Mutations in a minibinder against a Thripinae peptide chain release factor domain protein

The binder covers a largely helical surface of the target, a prokaryotic-type class I peptide chain release factors domain-containing protein from Thripinae. This surface combines a nonpolar N-terminal stretch and its adjoining loops with later helices bearing aliphatic and charged side chains. All complexes are modeled, and all binding outcomes are predictions rather than measurements.

Target sequence: MLCSTVAIFRSIPKSPWFSLARTKFTPDASKVPLLDEKELREEFVRGSGPGGQSVAKTSNCVLLKHLPSGIVVRCHDTRSLEQNRKIARTRLVTRLDNLINGEESVEAQITRENRRRKDLREAVAKERLEKKRLLKEQLKSDDIKNKEN

Starting binder sequence: GFSQENYIKEMMMYIMIRQAREEMSVEEFGEMIQEFREALEEVEDPIDREIMQILLDVMRNMYEEMKNQ

The predicted pose of the binder on its target:
Amino acid sequence: MLCSTVAIFRSIPKSPWFSLARTKFTPDASKVPLLDEKELREEFVRGSGPGGQSVAKTSNCVLLKHLPSGIVVRCHDTRSLEQNRKIARTRLVTRLDNLINGEESVEAQITRENRRRKDLREAVAKERLEKKRLLKEQLKSDDIKNKEN
Amino acid sequence: GFSQENYIKEMMMYIMIRQAREEMSVEEFGEMIQEFREALEEVEDPIDREIMQILLDVMRNMYEEMKNQ
Repeated sequence: MLCSTVAIFRSIPKSPWFSLARTKFTPDASKVPLLDEKELREEFVRGSGPGGQSVAKTSNCVLLKHLPSGIVVRCHDTRSLEQNRKIARTRLVTRLDNLINGEESVEAQITRENRRRKDLREAVAKERLEKKRLLKEQLKSDDIKNKEN
Repeated sequence: GFSQENYIKEMMMYIMIRQAREEMSVEEFGEMIQEFREALEEVEDPIDREIMQILLDVMRNMYEEMKNQ
């Protein structure tokens, strides 16, 4: 079950933003709220987003309200109503996780790991630049000696 | 219906994609979409394919928004 969750991330491109999947970093998702369908109100409305010319006459924009928290999400990201319904639920769970769990949310965990990796890359780059600067100063010093001789 | 595990998978990838959008150029994001599409062709699990297809469509929408800025 845990391996199945990580496996999809290993299929992701080599972009720096997806390198987490290849390093076996797995956020702790044990506190992510369970979404109860009975606590949702869902409406399908006409949207004006991407594909709006041909899609504006169809009700494929999803408005989703989580009744206990009052959180409302809107999704018209795709042309597929069924896909938009799934995306809306993912956004709602993400916002609920952030609201309830704060710094222990999945998003906070990912953000901290990405920041940690960025700081490490910058520290390595700074060390490389300092080594280049010291080498340049050494070569300058050697040039001065040669001219004096 | 999606299981809780599948919502977590989609949520993690969505967060990563949203963060990538904030720090990539339009050209870099377009290249990421192409790599994601190619990776999708190698995924065999039908649920994982569905999650990635949904995210691919989200990324295409983001890409169009980025081009209009």

The binder has 69 residues and three helices. Each step mutates the template, the best design so far. Residues belong to the binder unless assigned to the target.

Step 1. p.Glu50Arg/p.Asp57Glu alters helix 3, where Glu50 forms a salt bridge with target Lys86, and Asp57 rests on target Thr78 and hydrogen-bonds to target Gln83. All told, the variant is predicted to bind more weakly, and the template stands. Glu57 trades its hydrogen bond for backbone and ionic contacts with target Arg79, while Arg50 brings positive charge close to target Lys86. Repulsion there may contribute, as may the altered contacts at position 57.

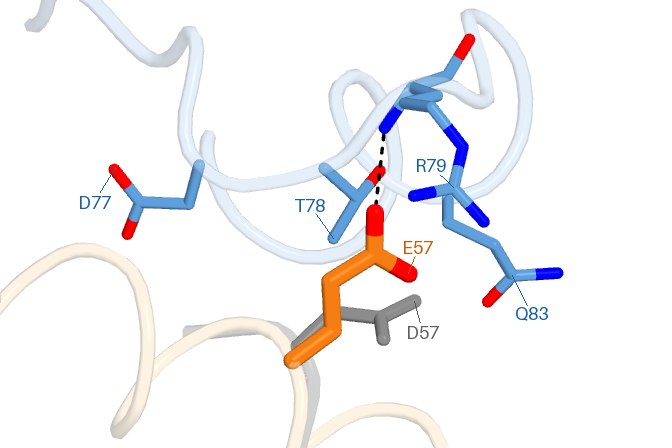
p.Asp57Glu beside target Thr78, Arg79 and Gln83, with the old side chain gray, the new one orange and target residues blue. Here and below, any dashes link polar atoms that lie close in one sampled model; some don't hold up in repeat predictions, and the text doesn't count them.

Step 2. p.Glu27Asp/p.Glu42Gln changes two helix 2 glutamates, neither in steady contact with the target. With these mutations, the template is predicted to be outperformed, and the variant replaces it. Asp27 stays out of contact, while Gln42 meets target Pro13. A neutral amide may suit that nonpolar ring better than a carboxylate, although neither mutation is tested alone.

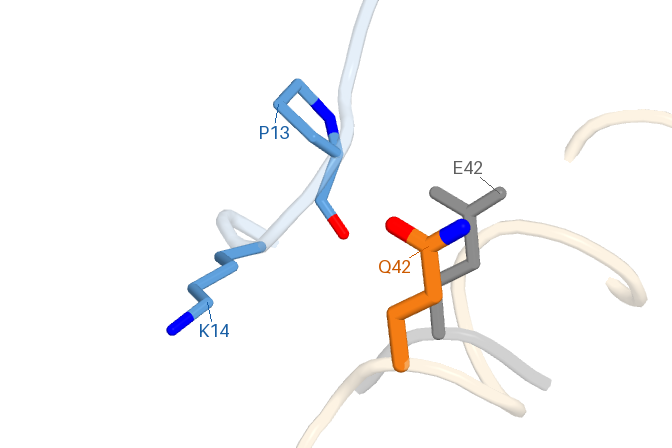
p.Glu42Gln with target Pro13 and Lys14.

Step 3. p.Ile8Val/p.Gln19Ile falls in helix 1. Ile8 lies against target Ala29 and Val32, and Gln19 hydrogen-bonds to target Thr111 and Asn114. Binding is evaluated for the pair, which is predicted to hurt it, so the template stays. Val8 keeps its predecessor's partners and adds target Leu2, while Ile19 touches target Asn114 without hydrogen bonding. The binder shifts, separating Tyr7 from target Lys86 and Met16 from target Ile110. This rearrangement may matter more than either side chain itself.

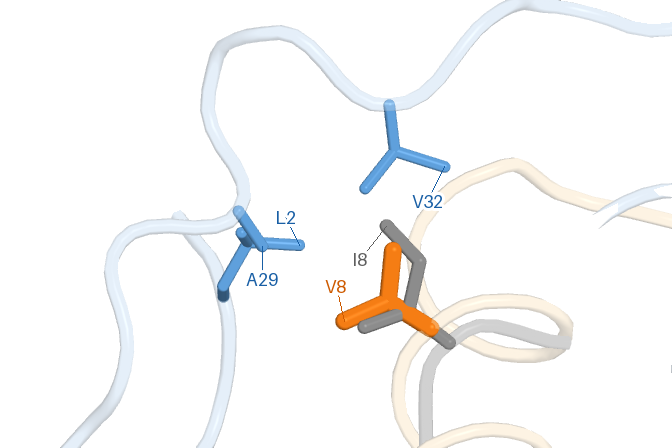
p.Ile8Val with target Leu2, Ala29 and Val32.

Step 4. p.Tyr14Lys/p.Ala20Phe also alters helix 1. Tyr14 lies along target Arg91 and hydrogen-bonds to it, and Ala20 touches target Thr5. The double substitution greatly reduces predicted affinity and is discarded. The variant cannot be placed reliably on the target, so its contacts are unknown. Lysine could repel the arginine, and phenylalanine could crowd a space that suits alanine.

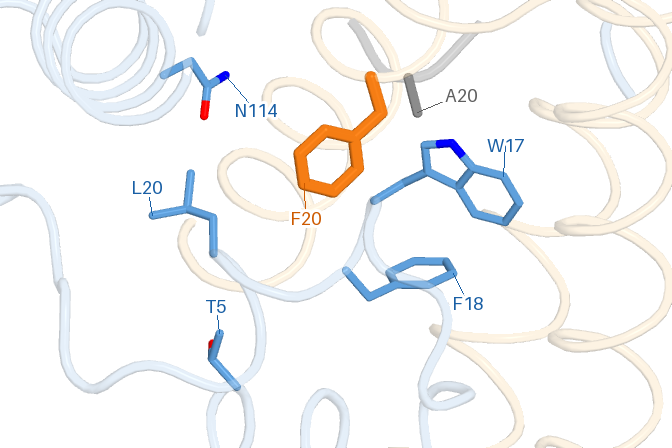
p.Ala20Phe with target Thr5, Trp17, Phe18, Leu20 and Asn114.

Step 5. p.Glu28Arg/p.Asp48Trp replaces Glu28 in helix 2, which grazes target Met1 and Leu2, and Asp48 in helix 3, which grazes target Trp17. Against the target, the variant is predicted to perform far worse than the template, which is retained. Trp48 meets target Ile8, and Arg28 brushes target Ser15 and Pro16. The binder moves, taking Phe2 and Tyr7 off target Lys86 and breaking the hydrogen bond from Gln4 to the backbone of target Pro33. Added bulk or lost negative charge may unsettle the fit.

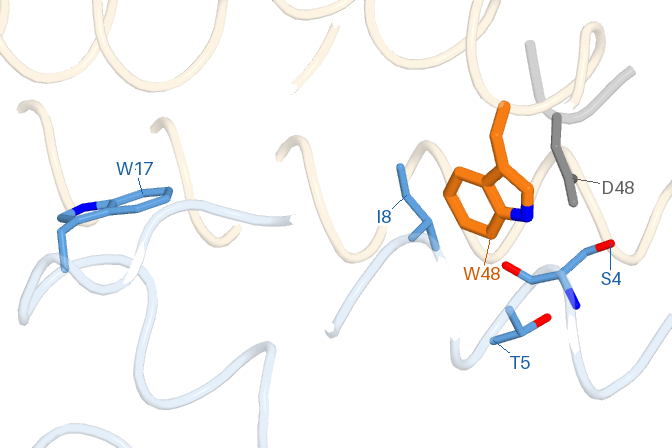
p.Asp48Trp with target Ser4, Thr5, Ile8 and Trp17.

Step 6. p.Met13Gln/p.Asp57Thr changes Met13 in helix 1, which contacts target Pro16 and Trp17 in this template, and Asp57, which rests on target Thr78. All told, the variant is expected to bind much more weakly and is dropped. Gln13 retains only target Trp17, while Thr57 stays on target Thr78. The binder repositions, and Gln4 again loses its backbone hydrogen bond. A polar amide probably suits these nonpolar surroundings poorly, though Thr57 may share responsibility.

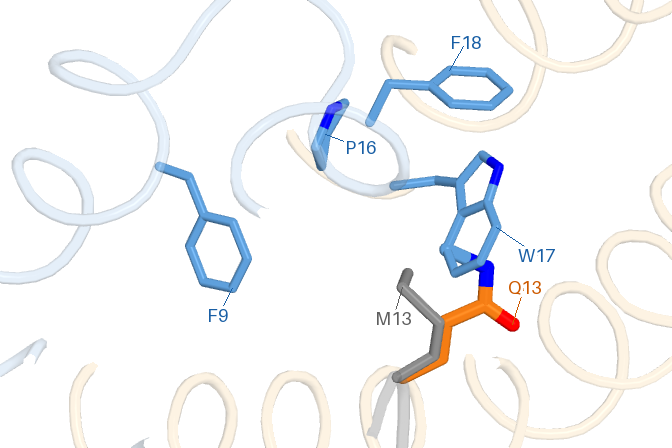
p.Met13Gln with target Phe9, Pro16, Trp17 and Phe18.

Step 7. p.Gln4Val/p.Glu28Val replaces Gln4 in helix 1, which hydrogen-bonds to the backbone of target Pro33 and lies on target Leu34, together with the peripheral Glu28. If these mutations go ahead, the template is predicted to be much the better binder, so it remains. Neither valine holds a steady target contact, and the binder shifts. Valine lacks glutamine's reach and hydrogen-bonding amide, which may remove an anchor. However, Glu28 is also replaced in step 5, so its loss could matter too.

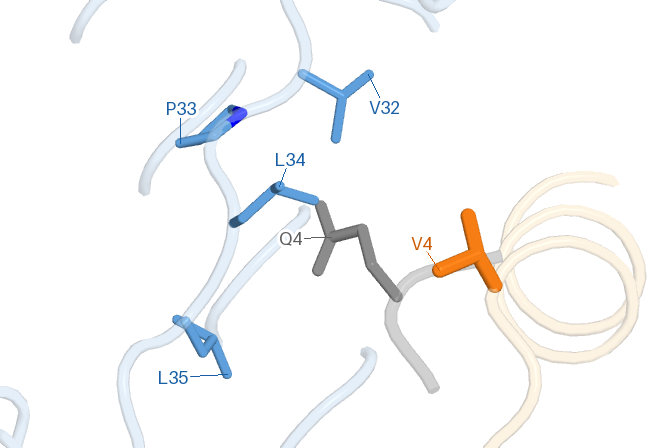
p.Gln4Val with target Val32, Pro33, Leu34 and Leu35.

Step 8. p.Glu10Met/p.Gln19Ile alters helix 1, where Glu10 contacts and hydrogen-bonds to target Thr90, and Gln19 hydrogen-bonds to target Thr111 and Asn114. Binding is evaluated for the pair, which is predicted to help it, and the variant becomes the template. Met10 spans target Ile87 and Thr90, Ile19 lies against target Asn114, and Glu23 gains a hydrogen bond to that asparagine. Burying methionine beside an isoleucine plausibly costs less than burying a charge. Ile19 also appears in step 3, so its effect may depend on its partner.

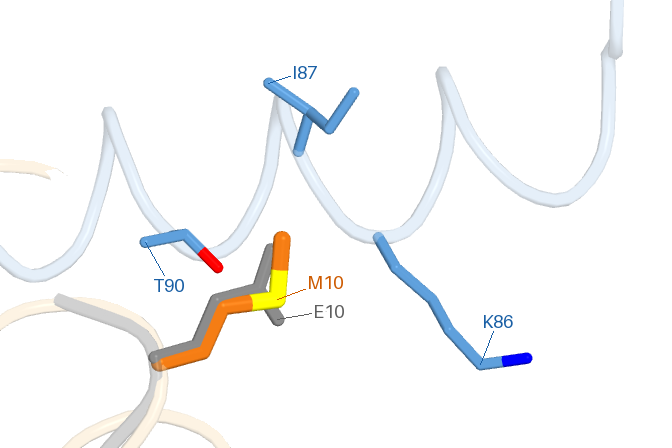
p.Glu10Met with target Lys86, Ile87 and Thr90.

Step 9. p.Ser25Thr/p.Arg60Leu changes a loop serine and a helix 3 arginine, both without steady target contact. The substitutions are neutral with respect to predicted affinity and are not kept. The new side chains also remain clear of the target, which probably explains the result.

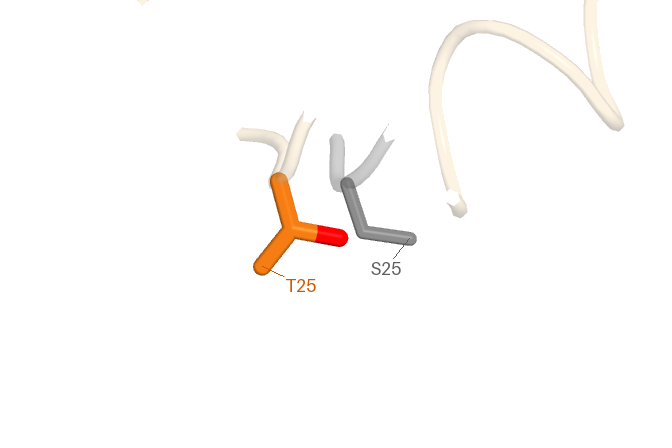
p.Ser25Thr, with no target residue near enough to draw.

Step 10. p.Gly1Ser/p.Arg21Lys alters the N terminus and helix 1, at positions that do not steadily touch the target. The variant is predicted to perform on par with the template, which stays. Neither replacement engages the target, and lysine preserves the charge. Elsewhere Met32 trades target Phe18 for target Ser15, apparently at little net cost.

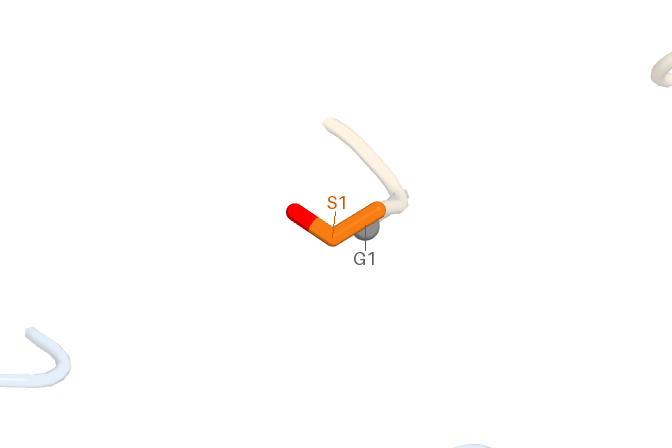
p.Gly1Ser, with no target residue in drawing range.

Step 11. p.Glu5Arg/p.Met12Leu falls in helix 1. Glu5 touches target Met1, and Met12 sits among target Phe9, Pro27 and Val106. All told, the variant is predicted to bind no differently and is set aside. Arg5 only skims target Met1, while Leu12 contacts target Leu2 instead of the former partners. Exchanging one nonpolar contact surface for another may roughly balance.

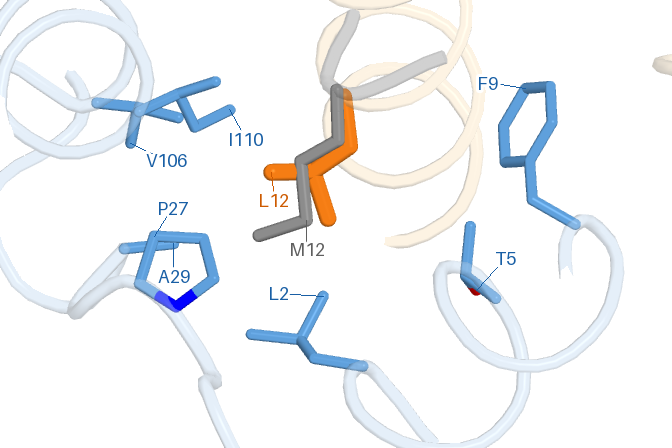
p.Met12Leu with target Leu2, Phe9, Pro27 and Val106.

Step 12. p.Glu23Asp/p.Glu35Arg changes Glu23 in helix 1, hydrogen-bonded to target Asn114, and Glu35 in helix 2, which rests on target Pro13. With these mutations, the template is expected to be matched, and it is retained. Asp23 keeps the hydrogen bond and adds a salt bridge with target Lys118, while Arg35 touches target Ile12 and Pro13. These additions may be too exposed to water to contribute much.

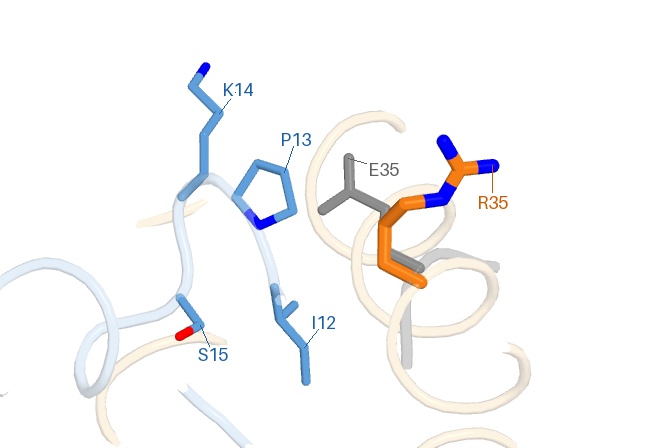
p.Glu35Arg with target Ile12, Pro13, Lys14 and Ser15.

Step 13. p.Met13Phe/p.Ile54Val replaces Met13, now against target Ile8 and Phe9, and Ile54 in helix 3, against target Gln83, Lys86 and Ile87. Binding is evaluated for the pair, which is predicted neither to help nor to hurt, leaving the template unchanged. Phe13 retains target Phe9, and Val54 retains target Gln83 and Ile87. Both remain hydrophobic, which, alongside step 6, suggests that nonpolar character matters more than shape at position 13.

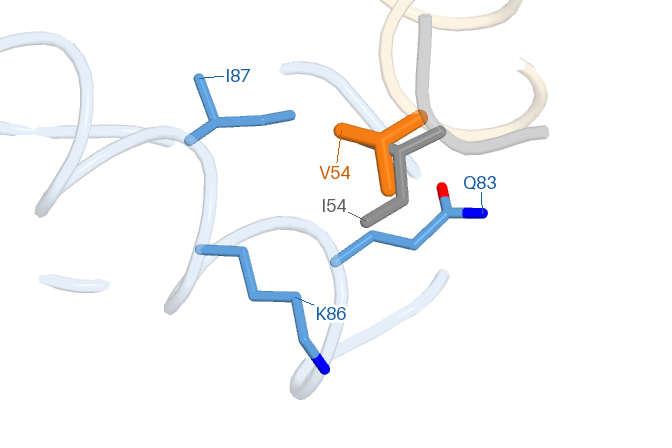
p.Ile54Val with target Gln83, Lys86 and Ile87.

Step 14. p.Glu23Asp/p.Glu50Lys changes the residues that hydrogen-bond to target Asn114 and pair with target Lys86, respectively. The substitutions leave predicted affinity about the same and are not adopted. Asp23 exchanges its hydrogen bond for a salt bridge with target Lys118, and Lys50 has no steady contact. The Glu50 salt bridge thus seems dispensable or replaceable. Unlike Arg50 in step 1, Lys50 appears to avoid a close clash of charges.

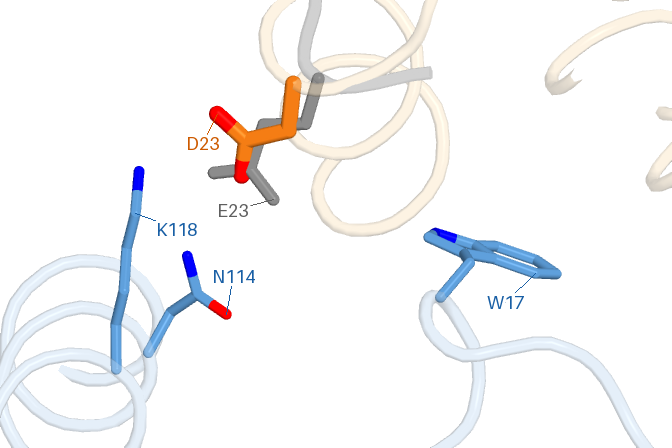
p.Glu23Asp with target Trp17, Asn114 and Lys118.

Step 15. p.Asn6Asp/p.Ile8Val alters helix 1, where Asn6 makes no steady contact and Ile8 touches target Val32. Against the target, the variant is predicted to perform comparably to the template, which stands. Asp6 remains free, and Val8 preserves the nonpolar contact. Valine is evidently tolerated here, suggesting that the result of step 3 depends on the combination or the earlier template.

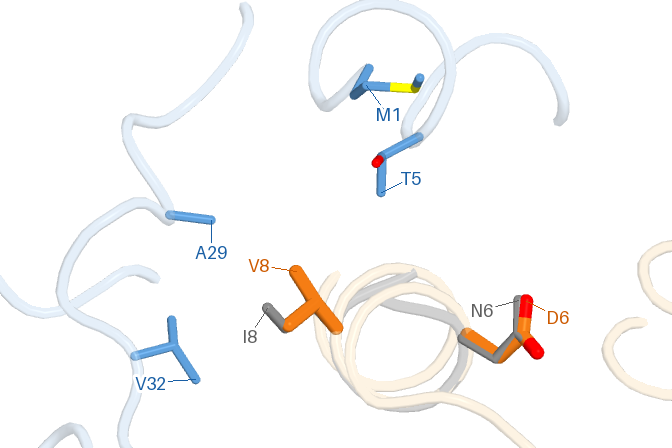
p.Ile8Val and p.Asn6Asp with target Met1, Thr5, Ala29 and Val32.

Step 16. p.Glu5Asp/p.Asn61Ser shortens Glu5, which lies on target Met1, and Asn61 in helix 3, which grazes target Asp77. All told, the variant is predicted to bind about as strongly, and the template is kept. Asp5 stays on target Met1, and Ser61 contacts target Asp77. Similar chemistry at these marginal positions probably leaves the interface much as it was.

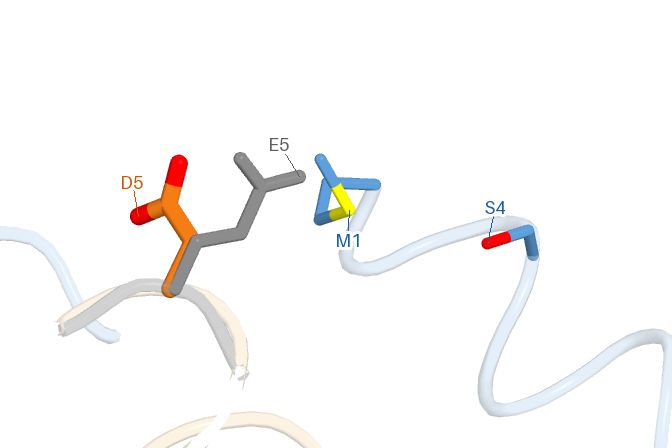
p.Glu5Asp with target Met1 and Ser4.

The best design is the step 8 template, p.Glu10Met/p.Gln19Ile/p.Glu27Asp/p.Glu42Gln. It is predicted to bind far better than the starting binder, with a confidently modeled interface.

Final binder sequence: GFSQENYIKMMMMYIMIRIAREEMSVDEFGEMIQEFREALEQVEDPIDREIMQILLDVMRNMYEEMKNQ

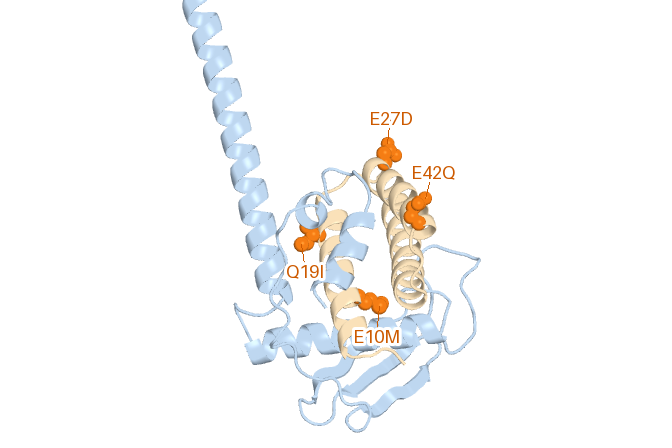
The final complex, with the target pale blue, the binder pale orange and side chains that differ from the start as orange spheres.

The predictions favor a hydrophobic face on helix 1. Met10 covers target Ile87 and Thr90; Met11 and Ile15, both unmutated here, meet target Thr94 and Val106; and Met12, Met13 and Met16 gather around target Phe9. Ile54 and Val58 extend the nonpolar surface over target Ile87. Alternative hydrophobic residues appear tolerated at positions 8, 12, 13 and 54.

Around this core, the favored design keeps Gln4 bonded to the backbone of target Pro33 and Leu35, Tyr14 on target Arg91, Arg18 paired with target Glu107, and Asp57 bonded to target Gln83. It also retains a small residue at position 20 and glutamate at 28.

The predictions argue against a polar residue at 13, valine at 4, lysine at 14, bulky aromatics at 20 or 48, and positive charge held close to target Lys86, although each is tested only alongside another mutation. A new salt bridge with target Lys118 brings no evident predicted gain.